Scientist: The target is an Hsp20/alpha crystallin family protein from Halobacteria: MFDARFDDDEFVVTADVPGTSKDDLSIGIDPKTNDLVIGKNGTVLERVSLPWQSPEATRVWFNNGVLEVRVRPADP

The starting binder is a nanobody, numbered sequentially along its chain: QVQLVESGGGLVRTGGSLRLSCAASGSINDYYDIKWYRQAPGLQREWIATIFGTGAALYASSVEGRFTGSRENEETVYLYLNNLEPEDTAVYYCEVLNLETFVSYWGQGTQVTVSS

In silico complex, binder last:
Amino acid sequence: MFDARFDDDEFVVTADVPGTSKDDLSIGIDPKTNDLVIGKNGTVLERVSLPWQSPEATRVWFNNGVLEVRVRPADP
Amino acid sequence: QVQLVESGGGLVRTGGSLRLSCAASGSINDYYDIKWYRQAPGLQREWIATIFGTGAALYASSVEGRFTGSRENEETVYLYLNNLEPEDTAVYYCEVLNLETFVSYWGQGTQVTVSS
């Protein structure tokens, strides 16, 4: 389960990833679909469509099974 | 298929700094994560950092504030080791994980030795 919102110039994705530790996390952007992909050791947990082409994550925060990813447009 | 080479290890005094690199023979774009591990003699391999395909990073508490990872480009990732202590002595490995296939690749390791 995830929630997505805008906060200023950033798109903020918050996901619950129970039973996941920091070393198990995988986060990437699929260049074919422009989705944020959140995974755990070989399993995709969430895919989130991003509002910009070539986006850039500015911060990742993880605590107690809650993941926050902040994304903004890359400066061409 | 991706091949990895770690480099930049060496002998440093306590308080010193090193820059390790993880260089790939193929492209490691935004769909690859880079994970750093270390293994001291007689101990289990320890995860220390992940530099995500997006460039953001997470660190183990044992190195947070002292180590910093960054992606240089689609082929190279750096790990900056600062304020090194003898307990940081280990062979450092990088692992590259493809998020589409979940196939991972490992390097041979680079030795870091911190003297008192």

Colleague: All structures and outcomes here are computed rather than measured, and real binding may differ.

Scientist: Binder Y31 lies against target I29, D30, P31 and V37 and hydrogen-bonds to R47, while binder Y59's backbone bonds to target K22. True or false: Y31H with Y59W would favor binding.

Colleague: False; they are predicted to disfavor it. The mutant has no reliable placement, and neither change can be blamed alone.

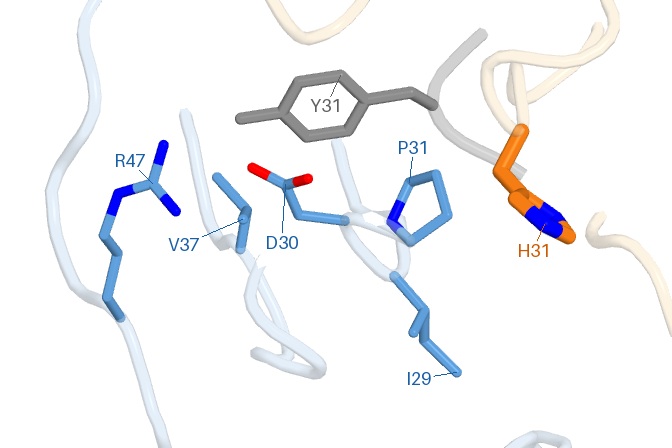
Y31H, with the old side chain gray, the new orange, and target I29, D30, P31, V37 and R47 blue. Dashes in these pictures mark polar contacts in a single prediction; the text counts only contacts that most of the models share.

Scientist: Classify Y31S alone, replacing that same tyrosine: enhancing, neutral or detrimental?

Colleague: Detrimental to predicted affinity. Its contacts are uncertain, but serine is probably too small to cover the tyrosine's patch.

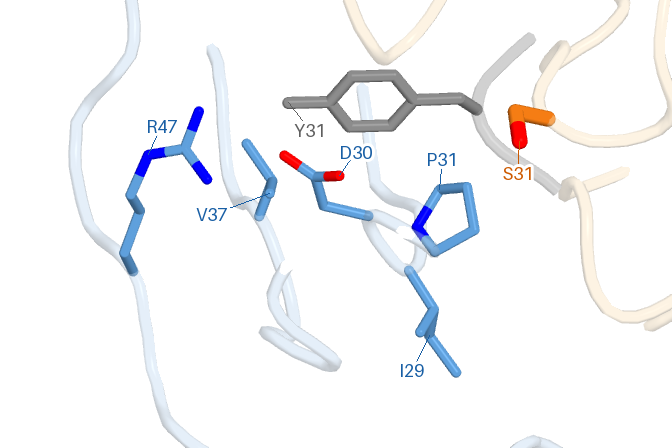
Y31S near target I29, P31 and V37.

Scientist: Binder G53 shares a backbone hydrogen bond with target I27, and binder F102 rests on target G42 and V44. Would G53F with F102L make binding worse or better?

Colleague: Worse, in the prediction, with no dependable pose. Phenylalanine might crowd the backbone pairing, or leucine might cover less surface.

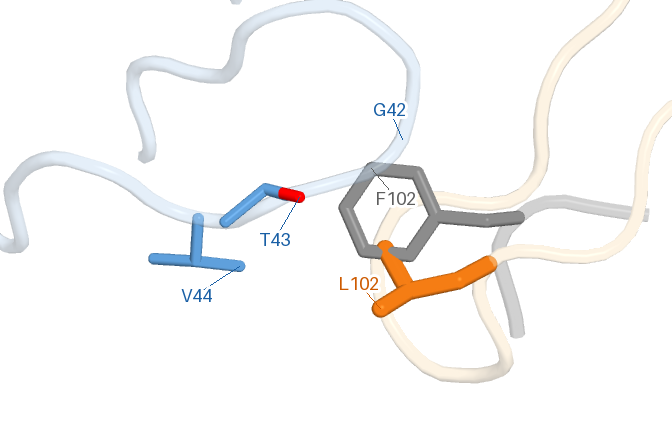
F102L near target G42, T43 and V44.

Scientist: Back at the tyrosine on target P31 and V37, tell me whether Y31N improves affinity.

Colleague: No, predicted affinity drops. The geometry is unsettled, but a small polar amide probably cannot replace the ring's packing.

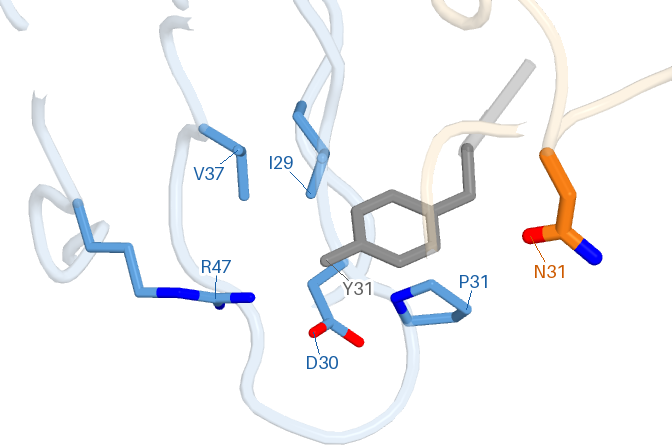
Y31N near target I29, P31 and R47.

Scientist: Binder D33 touches target S26 and bonds to I27's backbone; binder L58 contacts target K22 and V60. True or false: D33K with L58G would favor binding.

Colleague: False; predicted binding is far worse, with no clear placement. Lysine cannot accept a hydrogen bond as aspartate does, and glycine removes leucine's packing surface. Either could matter.

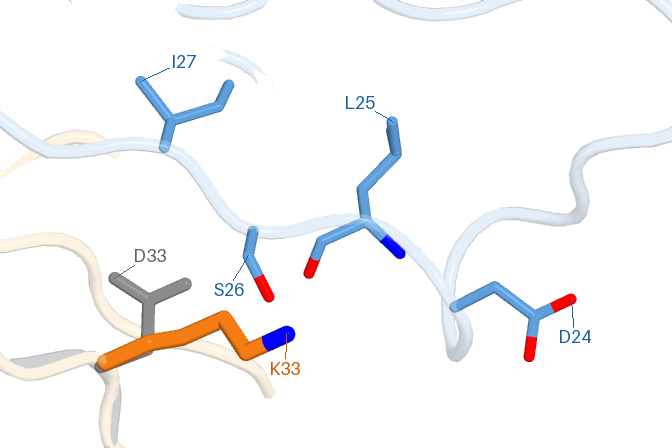
D33K laid onto the earlier pose, near target S26 and I27.

Scientist: Binder T50 only grazes target L25. How would you classify T50R?

Colleague: Detrimental, as modelled. Its position is unresolved, though a long, charged arginine may fit poorly beside that leucine.

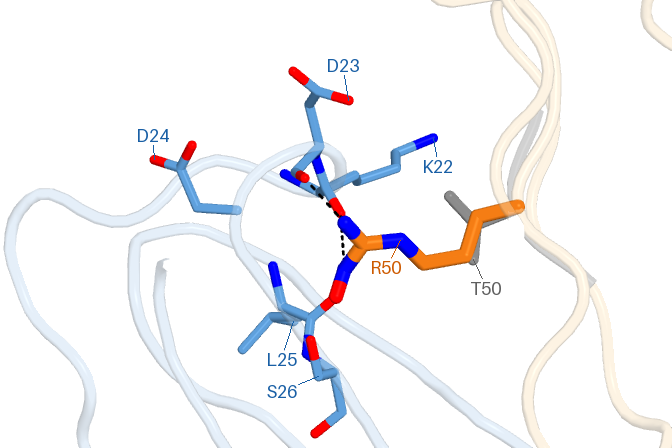
T50R near target K22 through S26.

Scientist: Returning to the binder residues on target I27 and V60, would D33E with L58R be worse or better?

Colleague: Worse, by prediction, and no pose is trustworthy. Glutamate may overreach the backbone bond, or arginine may be repelled by target K22.

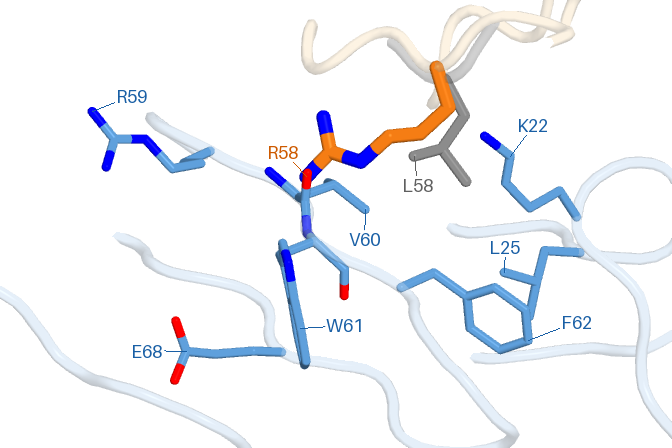
L58R laid onto the earlier pose, near target K22, V60 and F62.

Scientist: Binder F52 covers target L25, S26, I27 and V60, beside binder G53's backbone bond. Does F52L with G53Y improve affinity?

Colleague: No, computed affinity drops, and the contacts are uncertain. Both mutants with a ring at 53 lose, suggesting crowding, though neither isolates it.

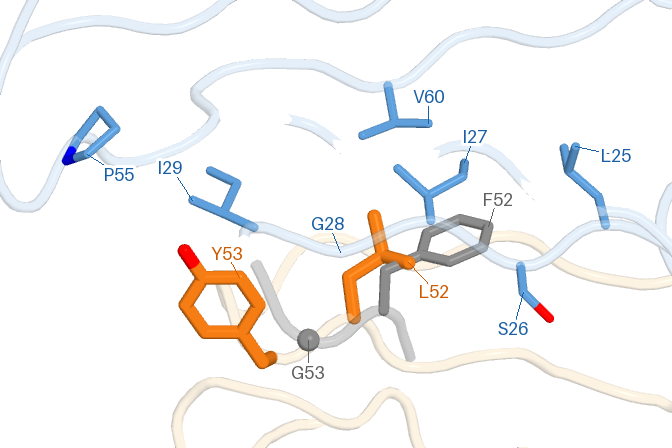
F52L and G53Y near target L25 through I29 and V60.

Scientist: True or false: Y31D, replacing the tyrosine bonded to target R47, would favor binding.

Colleague: False; it is expected to disfavor binding, so the starting design stays. No convincing pose emerges, but histidine, serine, asparagine and aspartate probably all lack enough hydrophobic surface here.

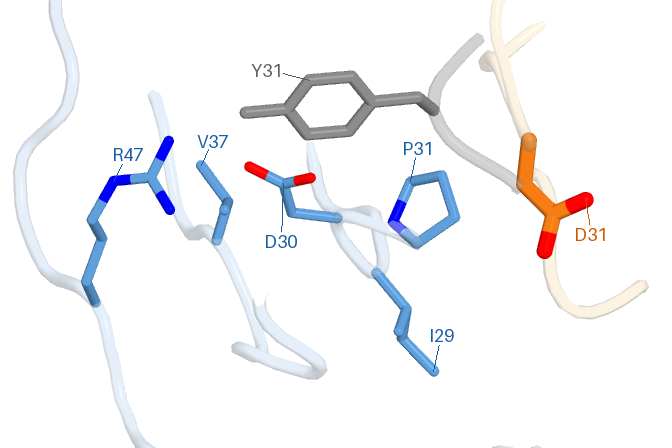
Y31D laid onto the earlier pose, near target D30, P31 and R47.

Scientist: Classify D33G, which removes the side chain contacting target S26 and I27.

Colleague: Strongly enhancing in the prediction, making this the best design so far. G33 only brushes target I27. Binder F52 gains target G28, I29 and L36, while binder T54 leaves target I29 and A57. The vacated space may let the loops settle differently.

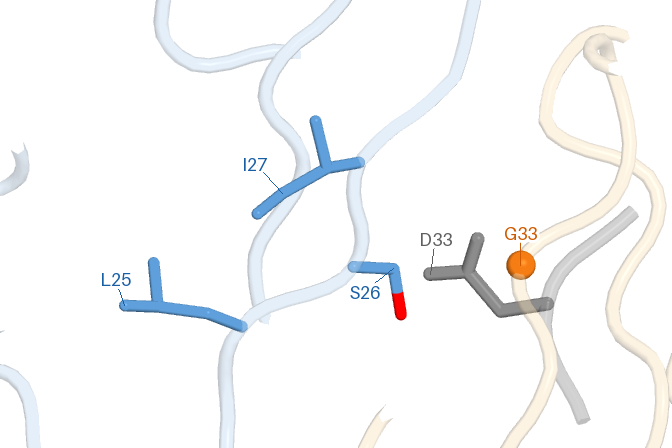
D33G near target L25, S26 and I27.

Scientist: Binder D30 and Y31 now both bond to target I29's backbone, with the ring still on its patch. Would adding D30S and Y31S be worse or better?

Colleague: Worse, as computed. S30 keeps its bond and adds contact with target I29, but S31 merely skims I29 and P31, and binder E100 approaches the like-charged target D30. Losing the ring is the likely cost.

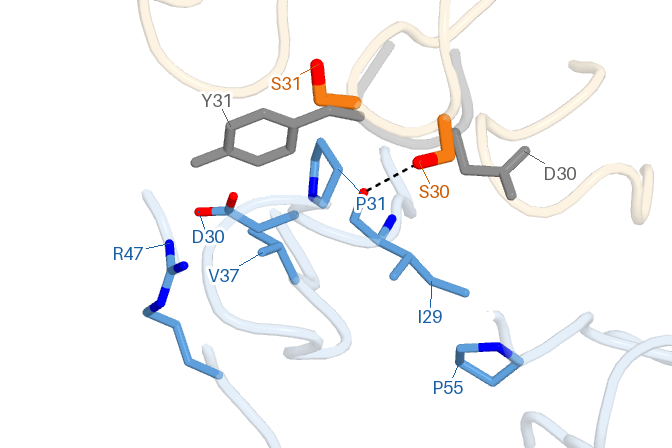
Y31S and D30S near target I29, D30 and P31.

Scientist: Binder T54 hardly reaches target E56. Does pairing D30S with T54V instead improve affinity?

Colleague: Yes, predicted affinity improves, and both changes carry forward. S30 only grazes target P31 and V54 has no consistent contact, so the contacts don't explain the gain.

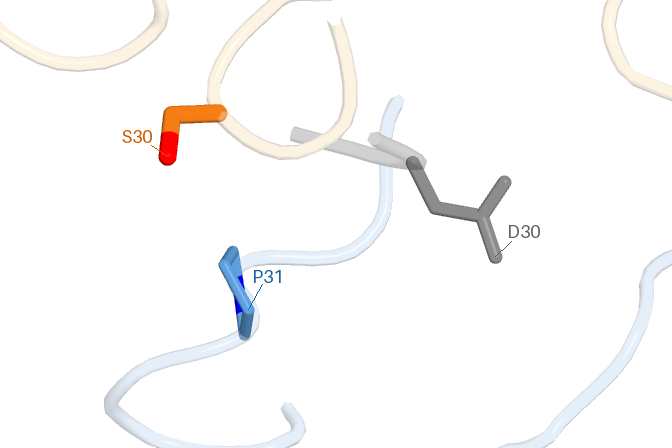
D30S near target P31, with the old binder laid onto the new pose.

Scientist: Binder G33 brushes target I27, and binder I34 has no stable target contact. True or false: G33D with I34T would favor binding.

Colleague: True, in the prediction, and both are kept. D33 again bonds to target I27's backbone, and binder Y31 gains target G28, although binder L58 loses target K22 and binder F102 loses target T43. T34 makes no steady contact. Since removing aspartate helps earlier, its value may depend on its surroundings, or T34 may help indirectly.

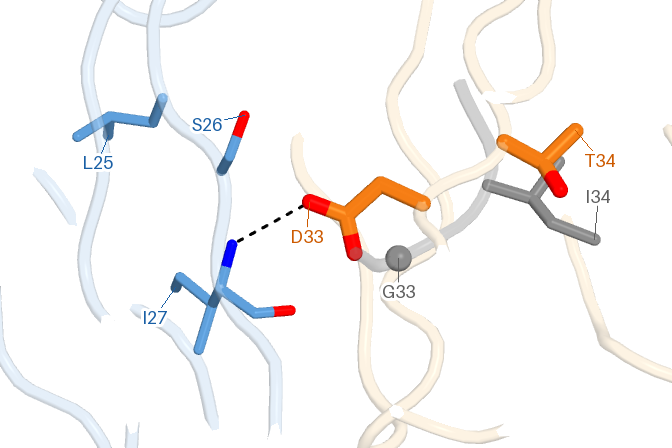
G33D and I34T near target L25, S26 and I27.

Scientist: In this design, binder Y31 covers target G28 through P31 and V37, bonding to target D30. Binder V54 now lies on target I27 through I29 and pairs backbones with A57. Would Y31I with V54E be worse or better?

Colleague: Worse, as modelled. I31 bonds to target I29's backbone but packs only against target D30, and E54 sits near target E56. Binder K35 also loses its bond to target D23. Reduced packing and charge repulsion could both contribute.

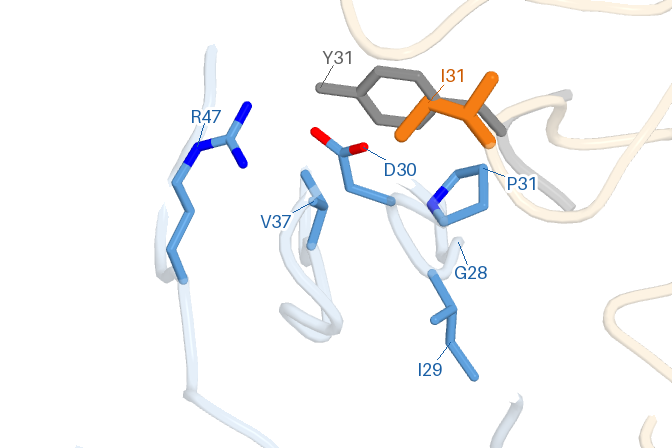
Y31I near target G28 through P31 and V37.

Scientist: Binder F52 contacts target S26, I27 and V60; binder F102 contacts target G42 and V44. Tell me whether F52L with F102W improves affinity.

Colleague: No, predicted affinity is about steady, and neither is kept. L52 touches target I27 and A57, while W102 spreads across target S26, G39, G42 and T43. The larger ring may offset the smaller leucine.

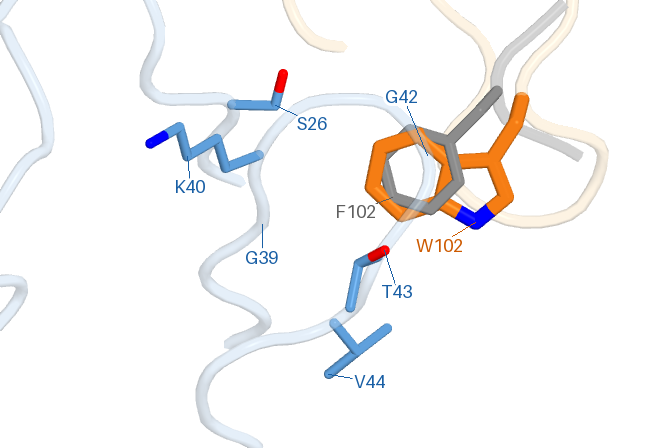
F102W near target S26, G39, G42 and T43.

Scientist: Binder D33 bonds to the target backbone at I27, and binder K35 does so at D23 and L25. True or false: D33S with K35N would favor binding.

Colleague: False; expected binding is far worse, with no reliable pose. Shorter, neutral side chains may fail to reach that backbone. Glycine's earlier success at 33 casts suspicion on K35N, but nothing isolates it.

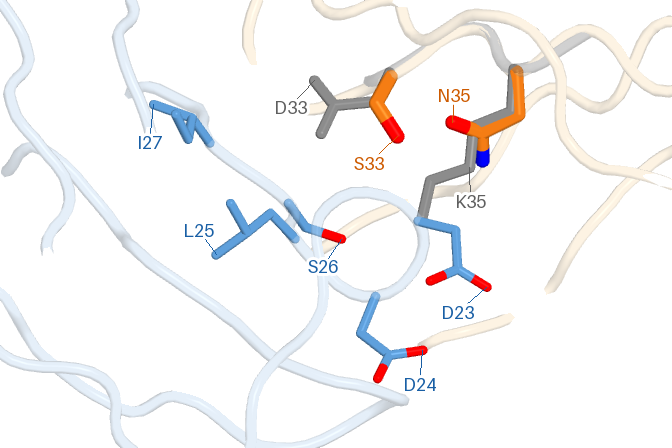
K35N and D33S laid onto the earlier pose, near target D23 through I27.

Scientist: Binder L97 skims target S26, and binder F102 still rests on target G42 and V44. Classify L97F with F102Y.

Colleague: Detrimental, by prediction. Both rings meet target G42, and 102 loses V44. Binder S30 loses its backbone bond to target I29, and binder Y31 loses target D30 and V37, suggesting that the added bulk shifts the binder.

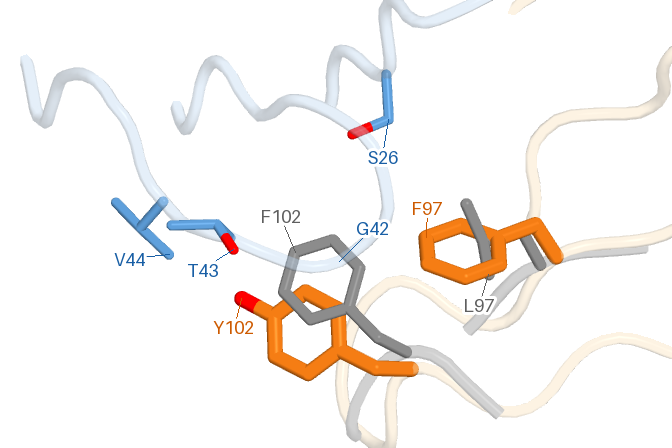
F102Y and L97F near target S26, G42 and V44.

Scientist: Which design is best overall?

Colleague: The one carrying D30S, I34T and T54V, with D33 restored, which is predicted to bind far better than the start: QVQLVESGGGLVRTGGSLRLSCAASGSINSYYDTKWYRQAPGLQREWIATIFGVGAALYASSVEGRFTGSRENEETVYLYLNNLEPEDTAVYYCEVLNLETFVSYWGQGTQVTVSS

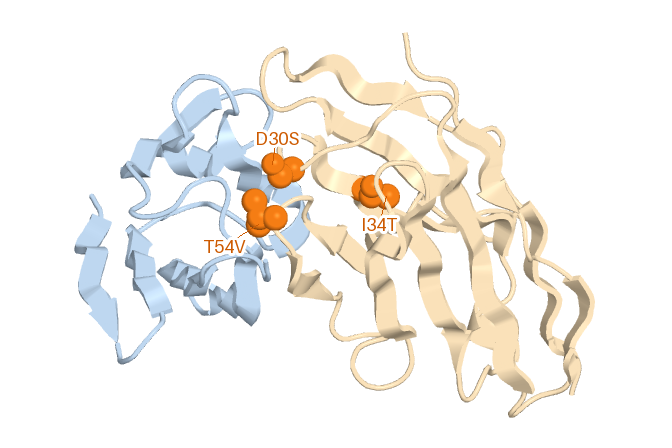
The final complex, with the target pale blue, the binder pale orange and side chains differing from the start as orange spheres.

Scientist: What does this target want from a binder?

Colleague: The predictions favor hydrogen bonds to the target backbone from D23 to I29, supplied by binder S30, D33 and K35, with hydrophobic packing around them. They favor tyrosine at binder 31 over target I29, P31 and V37, and nonpolar side chains at binder 52, 54 and 58 along target I27, A57 and V60. An aromatic at binder 102 suits the surface around target G42, and binder 33 can take aspartate or glycine, depending on context.

They disfavor replacing binder Y31 or putting arginine at 50. With less certainty, because the changes come in pairs, they also disfavor rings at 53, glutamate at 54, longer charged residues at 33, glycine or arginine at 58, shortening K35, and enlarging 97 and 102 together.